Q: A methionine on a target strand, flanked by helices, marks this site on a DUF3783 domain-containing protein from Clostridium. The binder is a nanobody, and each chain is numbered sequentially.

The target: MIGLNRKVLLVYGFNEEEKSILKKLVIENKIPSFKCIDKSMATNSLECILCDVDNSKYYGELPEEKVVLFNSCKDKEVTKAISTIKENISMDVIFAMVTETSVKWSFKELLEHLIEEREWFKNNSK

The starting nanobody: EVQLVESGGGLVQAGGSLRLSCVASGINVELRFLAWYRQPPGNERDWVATIAGGNISYADSVKGRFTVSRDNAKNTLYLQMNSLEPEDTATYYCWDAFYEIWGQGTLVTVSS

Predicted structure:
């Protein structure tokens, strides 16, 4: 699947103003371009989302968290994107890498794992 | 608590090999941007290698001699160091970019 080699950010939970800022940051700060994940995509695998394949629609609940997933991005692009997003949009963003393993997960599965991890970190890092 | 714990350091002769481990708890190494750094005695920390998603990068000084890998089942990051030189003597640290956490380090001493 050519989607696995696609340099892109998958973003979830940003409002319209924040998405507008993200578009400016792509142009001005040369961070990788992004594709939005909306709630209806939650049961699709990241692989399907990366390849623009729409297998199923999700109608249930999904947590309201800001998430940025990095696919096929170089290390300097990732670190620049993290700092740029934190400085210009929000410090309260969950970041993760897409991997050969996690690309097979549904977005819902991934999001649940990331939230559990973030909550554990908040409770244990005081 | 979220921790990165390095191990595998020690004394080795020039030309020898060591494998360092970084065991993570509280985070999933597969989903993270992780790196190895080293701090030679009396010097600043230097970047050694990064593993981020499917991308692995190395500093020029270690390229071809060091290999990064991870074992998702053990939630562990490895640094295989071959053809060690006295200049590789340093405390080696594991680092996570997303939570900005450092391990405590493991000392590698390469004797001539």
């Amino acid at each position: 699947m050519i989607g696995l080699n696609r340099k892109v950010l998958l973003v979830y939970g940003f409002n319209e103003e924040e998405k507008s800022i993200l578009k400016k940051l792509v142009i001005e700060n040369k961070i990788p371009s992004f594709k939005c994940i909306d709630k209806s995509m939650a049961t699709n695998s990241l692989e399907c989302i990366l390849c623009d394949v729409d297998n199923s629609k999700y109608y249930g609940e999904l947590p309201e968290e800001k998430v940025v997933l990095f696919n096929s991005c170089k290390d300097k692009e990732v670190t620049k994107a993290i700092s740029t997003i934190k400085e210009n949009i929000s410090m309260d963003v969950i970041f993760a890498m897409v991997t050969e393993t996690s690309v097979k997960w549904s977005f819902k599965e991934l999001l649940e794992h990331l939230i559990e991890e973030r909550e554990w970190f908040k409770n244990n890092s005081k | 608590e979220v921790q990165l714990v390095e191990s595998g350091g020690g004394l080795v002769q020039a030309g020898g090999s060591l494998r360092l481990s970084c065991v993570a708890s509280g985070i999933n190494v597969e989903l993270r941007f992780l790196a190895w750094y080293r701090q030679p005695p009396g010097n600043e920390r230097d970047w050694v290698a990064t593993i981020a998603g499917g991308n692995i990068s190395y500093a020029d000084s270690v390229k071809g001699r060091f290999t990064v890998s991870r074992d998702n089942a053990k939630n562990t990051l490895y640094l295989q160091m071959n053809s060690l030189e006295p200049e590789d003597t340093a405390t080696y640290y594991c680092w996570d970019a997303f939570y900005e956490i450092w391990g405590q380090g493991t000392l590698v001493t390469v004797s001539s």

How do they meet?

A: All structures and binding effects here are computed by a model, not measured in a laboratory. CDR1 pairs its backbone with that methionine, target Met97, while Phe98 of CDR3 rests against it and target Phe70, Val78, Ile82, Phe95 and Ala96. Each step alters the parent, the best design so far.

Q: What does Gly53Val do in CDR2, where the glycine grazes target Met97, Val98 and Thr99?

A: Predicted binding is greatly reduced, and the variant cannot be placed reliably. There may be little room for a side chain beside that strand.

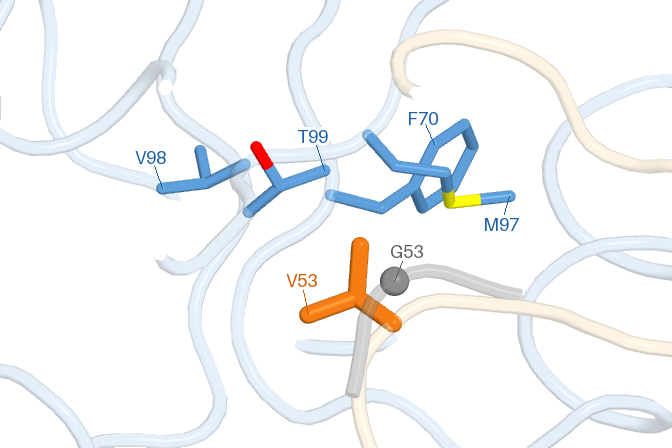
Gly53Val near target Met97, Val98 and Thr99, with the old side chain gray, the new one orange and target residues blue. In every panel, a dashed line is a polar contact in that particular model; only those that persist from model to model count as bonds in the text.

Q: Tyr99 in CDR3 leans against target Phe121. What about Tyr99Trp?

A: The swap is predicted to impair binding. No dependable pose emerges; perhaps the double ring is too bulky here.

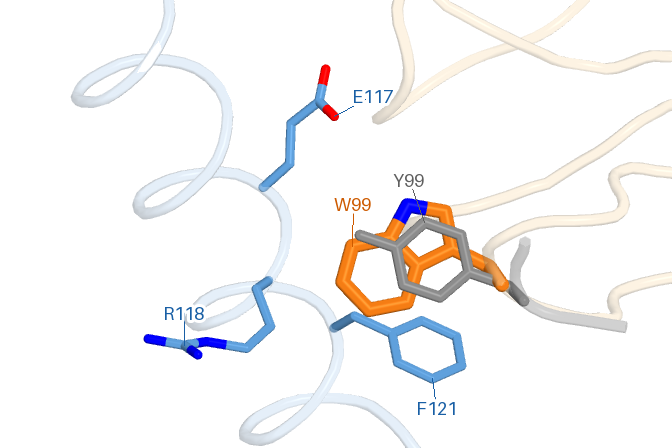
Tyr99Trp with target Glu117, Arg118 and Phe121.

Q: And Ser57Gly, at a CDR2 serine that just brushes target Asp75?

A: The calculation disfavors it and leaves the complex uncertain. So light a contact explains little, though glycine removes a potential hydrogen-bond donor and may loosen the backbone.

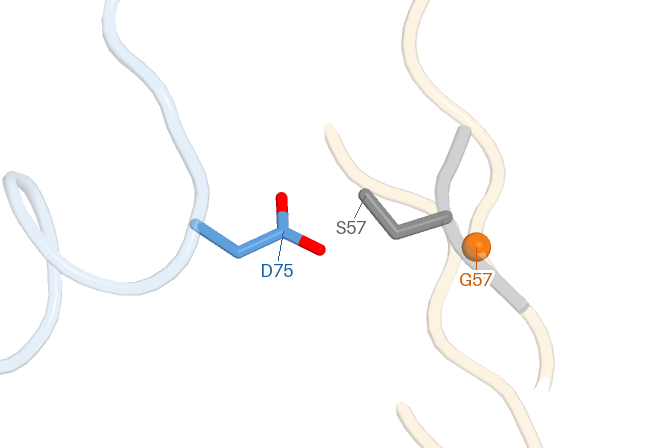
Ser57Gly beside target Asp75.

Q: How does Gly53Thr fare, at the glycine skimming target Met97 through Thr99?

A: Predicted binding is reduced, less severely than with valine, and the pose is again unreliable. Both side chains branch close to the backbone, which suggests crowding.

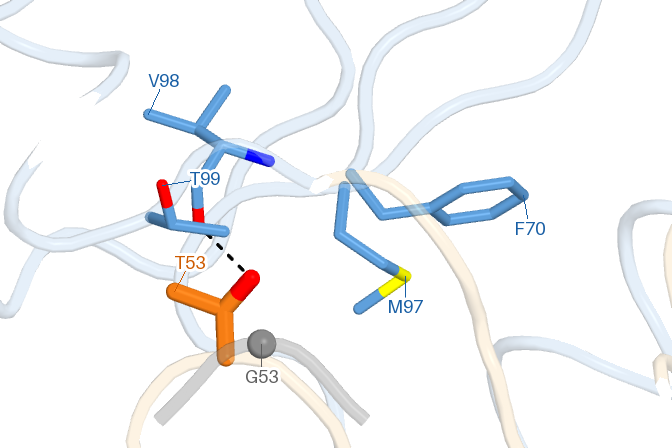
Gly53Thr with target Phe70, Met97, Val98 and Thr99.

Q: Phe33 in CDR1 covers target Asp75, Val78, Thr79 and Met97. What follows from Phe33Asp?

A: It is strongly disfavored by the calculation, with no trustworthy pose. Aspartate probably forfeits nonpolar packing while bringing a like charge toward target Asp75.

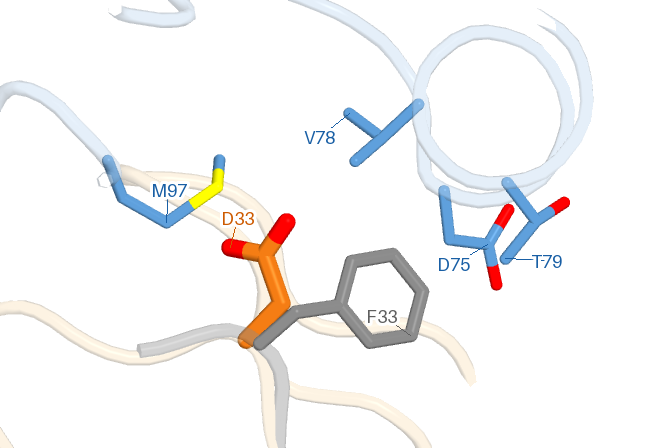
Phe33Asp laid onto the parent's pose, near target Asp75, Val78, Thr79 and Met97.

Q: What if Tyr99Gln replaces the ring lying on target Phe121?

A: Predicted binding drops sharply. The arrangement is unresolved, but a flexible amide is likely a poor substitute for an aromatic face.

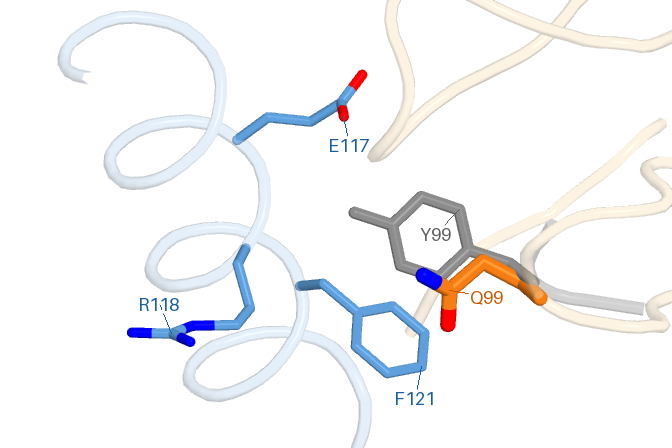
Tyr99Gln near target Glu117, Arg118 and Phe121.

Q: Glu100 in CDR3 forms a salt bridge with target Lys86. How does Glu100Trp compare?

A: It is predicted to impair binding, and no convincing complex forms. Either the lost charge pair or the added bulk could be responsible.

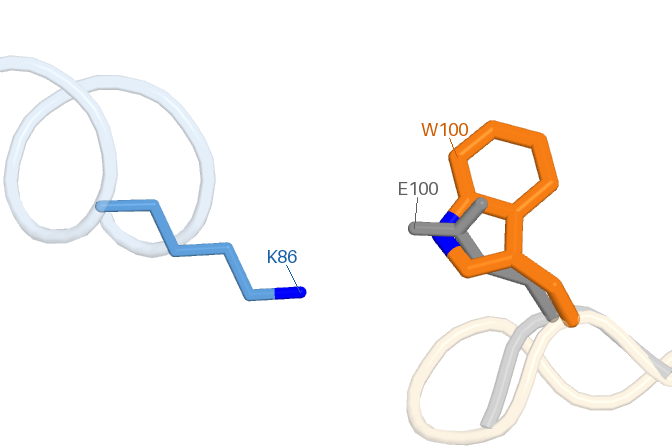
Glu100Trp beside target Lys86.

Q: Leu31 in CDR1 makes the backbone hydrogen bond to target Met97 and nestles against target Leu110. What does Leu31Lys bring?

A: A large reduction in predicted binding. The pose is doubtful, but burying a charge on this nonpolar surface would presumably be costly.

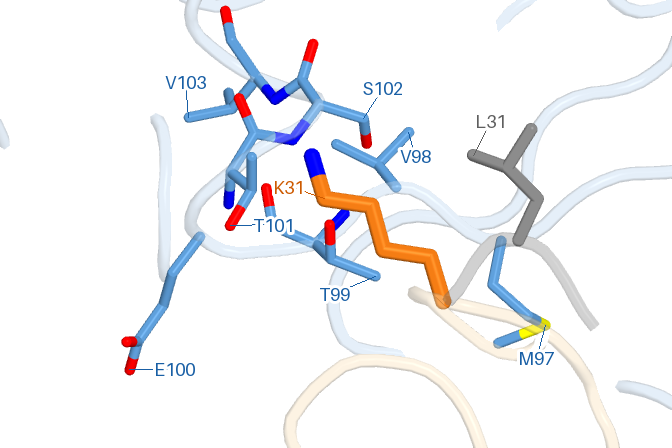
Lys31 of the Leu31Lys variant laid onto the parent's pose, along target Met97 through Val103.

Q: And Leu31Ile, at the same contact with target Met97 and Leu110?

A: The calculation disfavors it, though less than lysine, and settles on no pose. Shape seems to matter as well as hydrophobicity, since isoleucine branches nearer the backbone.

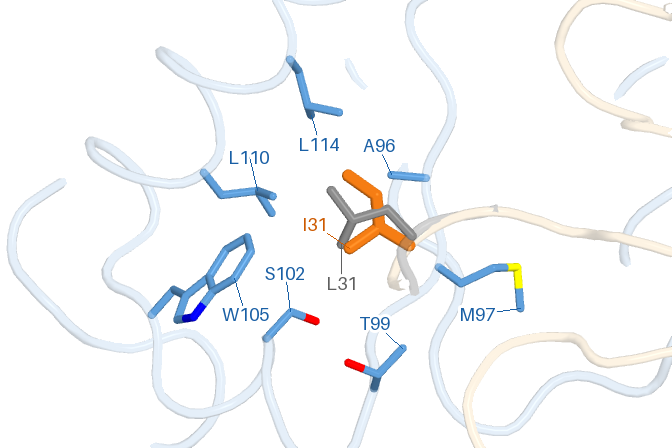
Leu31Ile among target Met97, Trp105, Leu110 and Leu114.

Q: Asn28 in CDR1 hydrogen-bonds through its backbone to target Glu117. What happens with Asn28Thr?

A: Predicted binding is greatly improved, and this becomes the parent. Thr28 keeps the backbone bond and adds side-chain hydrogen bonds to target His113 and Glu117. Its short hydroxyl-bearing side chain appears well placed to fasten the loop to that helix.

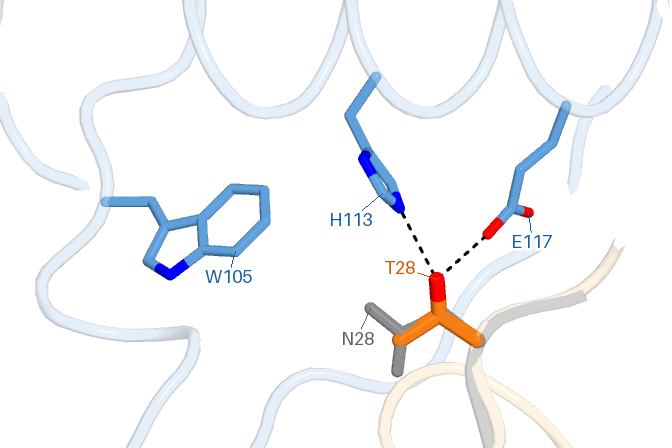
Asn28Thr with target Trp105, His113 and Glu117.

Q: In this parent, Asn55 of CDR2 only skims target Cys73, Lys74 and Asp75. What of Asn55Lys?

A: Predicted binding is essentially unchanged, so the parent stays. The lysine lies against target Ser72, a contact that apparently brings no net gain.

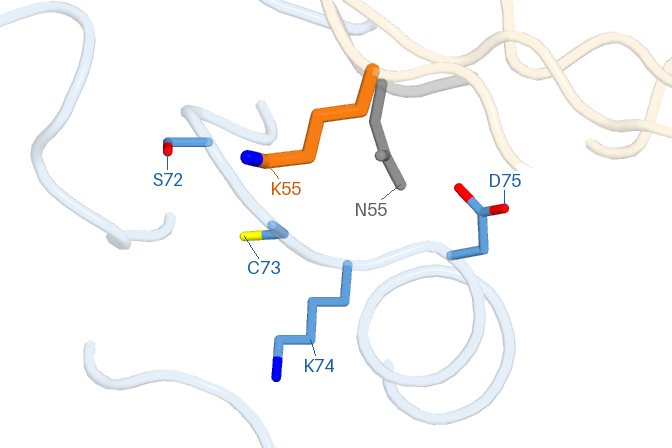
Asn55Lys near target Ser72, Cys73, Lys74 and Asp75.

Q: Tyr99Phe removes the hydroxyl from the ring touching target Phe121. How does it fare?

A: It is predicted to improve binding and is carried forward. Phe99 contacts target Arg118 as well as Phe121, although binder Phe98 loses its contact with target Val78. Taken with tryptophan and glutamine, this suggests a preference for a compact, nonpolar ring.

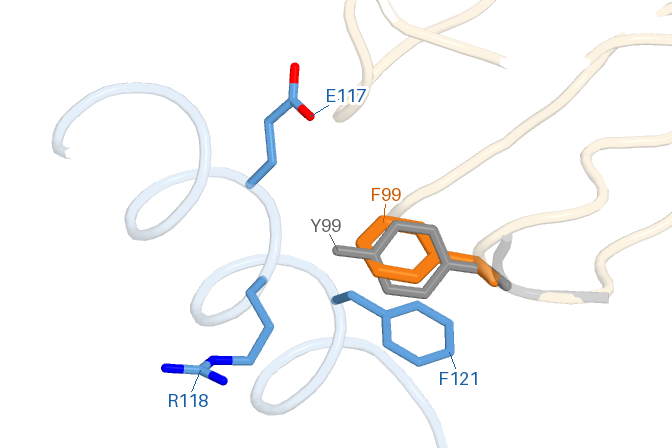
Tyr99Phe with target Glu117, Arg118 and Phe121.

Q: Gly26 in CDR1 lightly touches target Glu117 and Trp120. What does Gly26Ile do?

A: The calculation heavily disfavors it and cannot position the nanobody with confidence. Isoleucine may crowd the target helix or resist a loop shape that glycine allows.

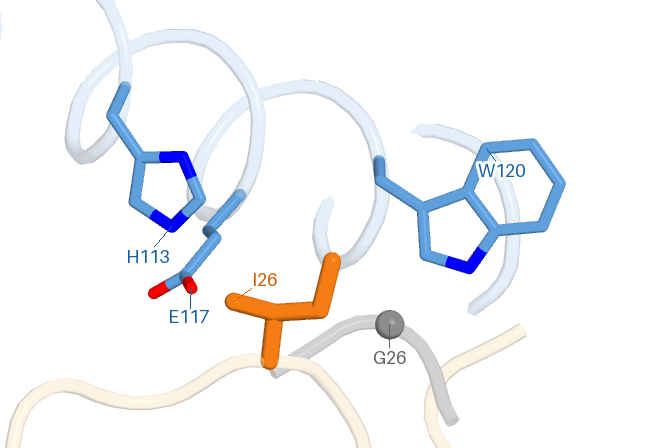
Gly26Ile laid onto the parent's pose, near target His113, Glu117 and Trp120.

Q: What about Leu31Gly, removing the side chain that meets target Leu110?

A: Predicted binding is much reduced, with the pose in doubt. Glycine could still pair with the backbone of target Met97, so all the swaps here point to leucine's side-chain fit as important.

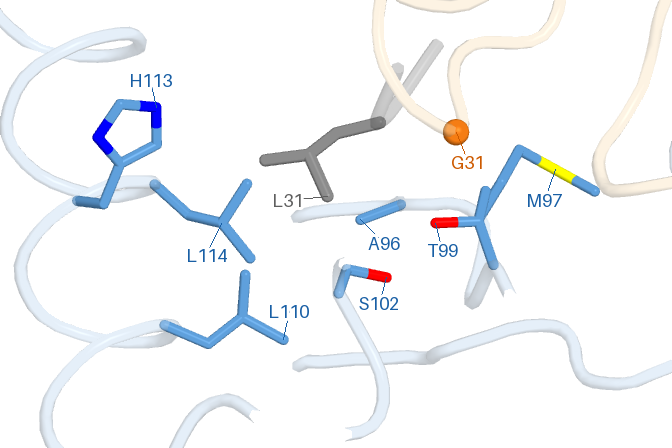
Leu31Gly laid onto the parent's pose, near target Met97, Leu110 and Leu114.

Q: Ala97 in CDR3 has no lasting contact with the target. And with Ala97Leu?

A: The swap is favored by the calculation and joins the parent. Leu97 reaches target Ile82, probably extending the nonpolar patch beside binder Phe98. Meanwhile, binder Glu30 loses its packing against target Thr99 and its hydrogen bond to target Thr101.

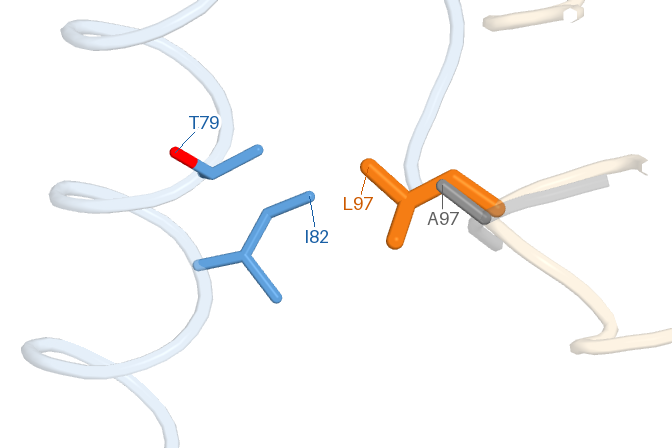
Ala97Leu with target Thr79 and Ile82.

Q: Ser57 now hydrogen-bonds to target Asp75. How does Ser57Thr compare?

A: Predicted binding stays about level, and serine is retained. Threonine makes the same bond, and binder Glu30 regains its packing against target Thr99. Given the glycine result, the hydroxyl may be what counts.

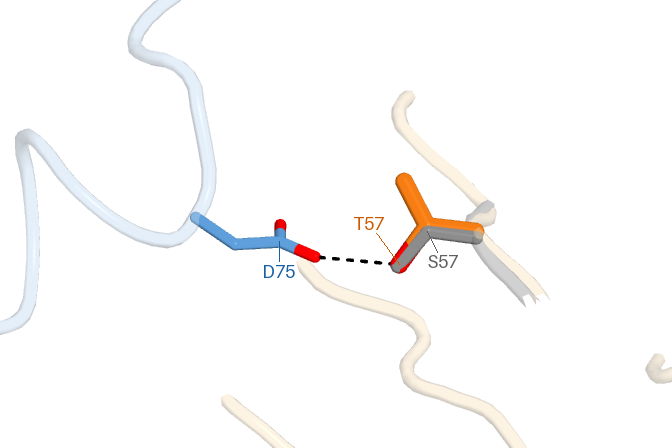
Ser57Thr beside target Asp75.

Q: Glu30 in CDR1 hydrogen-bonds to target Thr99 and the backbone of target Ser102, and rests on target Thr101. What comes of Glu30Gly?

A: It is predicted to impair binding severely. Gly30 manages only a backbone hydrogen bond to target Thr99, and binder Phe99 loses touch with target Arg118. The glutamate likely anchors CDR1 to this stretch of the target.

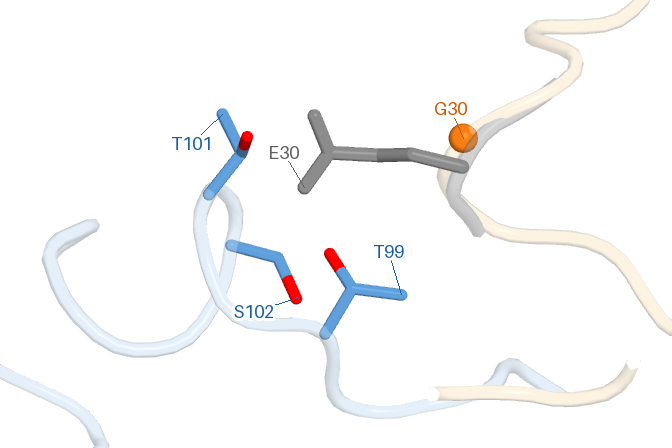
Glu30Gly with target Thr99, Thr101 and Ser102.

Q: Which design ranks highest overall?

A: Asn28Thr/Ala97Leu/Tyr99Phe, with a confidently modelled interface and predicted binding greatly improved over the start.

Its sequence: EVQLVESGGGLVQAGGSLRLSCVASGITVELRFLAWYRQPPGNERDWVATIAGGNISYADSVKGRFTVSRDNAKNTLYLQMNSLEPEDTATYYCWDLFFEIWGQGTLVTVSS

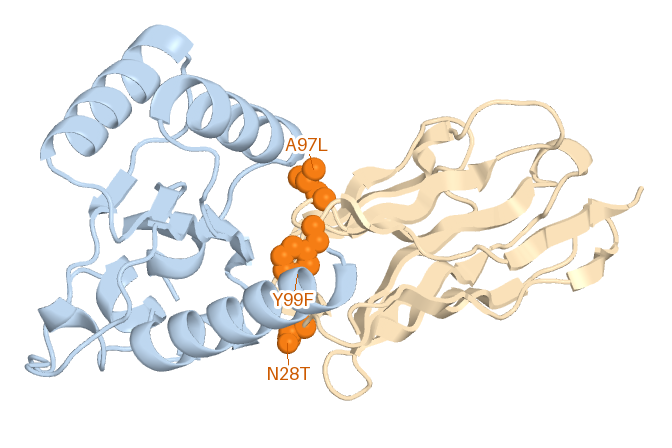
The final complex, with the target pale blue, the binder pale orange and side chains that differ from the start as orange spheres.

Q: What does this target want from a binder?

A: The predictions favor nonpolar packing bordered by hydrogen bonds. On the binder, that means Leu31 against target Leu110 and paired with the Met97 backbone, Phe33 over target Val78 and Thr79, Leu97 on target Ile82, and Phe99 against target Arg118 and Phe121. Binder Phe98 sits centrally, though no swap tests it.

Among polar contacts, they favor Thr28 for target His113 and Glu117, Glu30 for target Thr99 and Ser102, and a small hydroxyl side chain at 57 for target Asp75. Binder position 55 accepts asparagine or lysine. Glu100 is preferred to tryptophan, although its salt bridge is absent from the final model.

On the binder, they disfavor branched side chains at Gly26 and Gly53, lysine or isoleucine at 31, aspartate at 33, tryptophan or glutamine at 99, and glycine at 30, 31 or 57.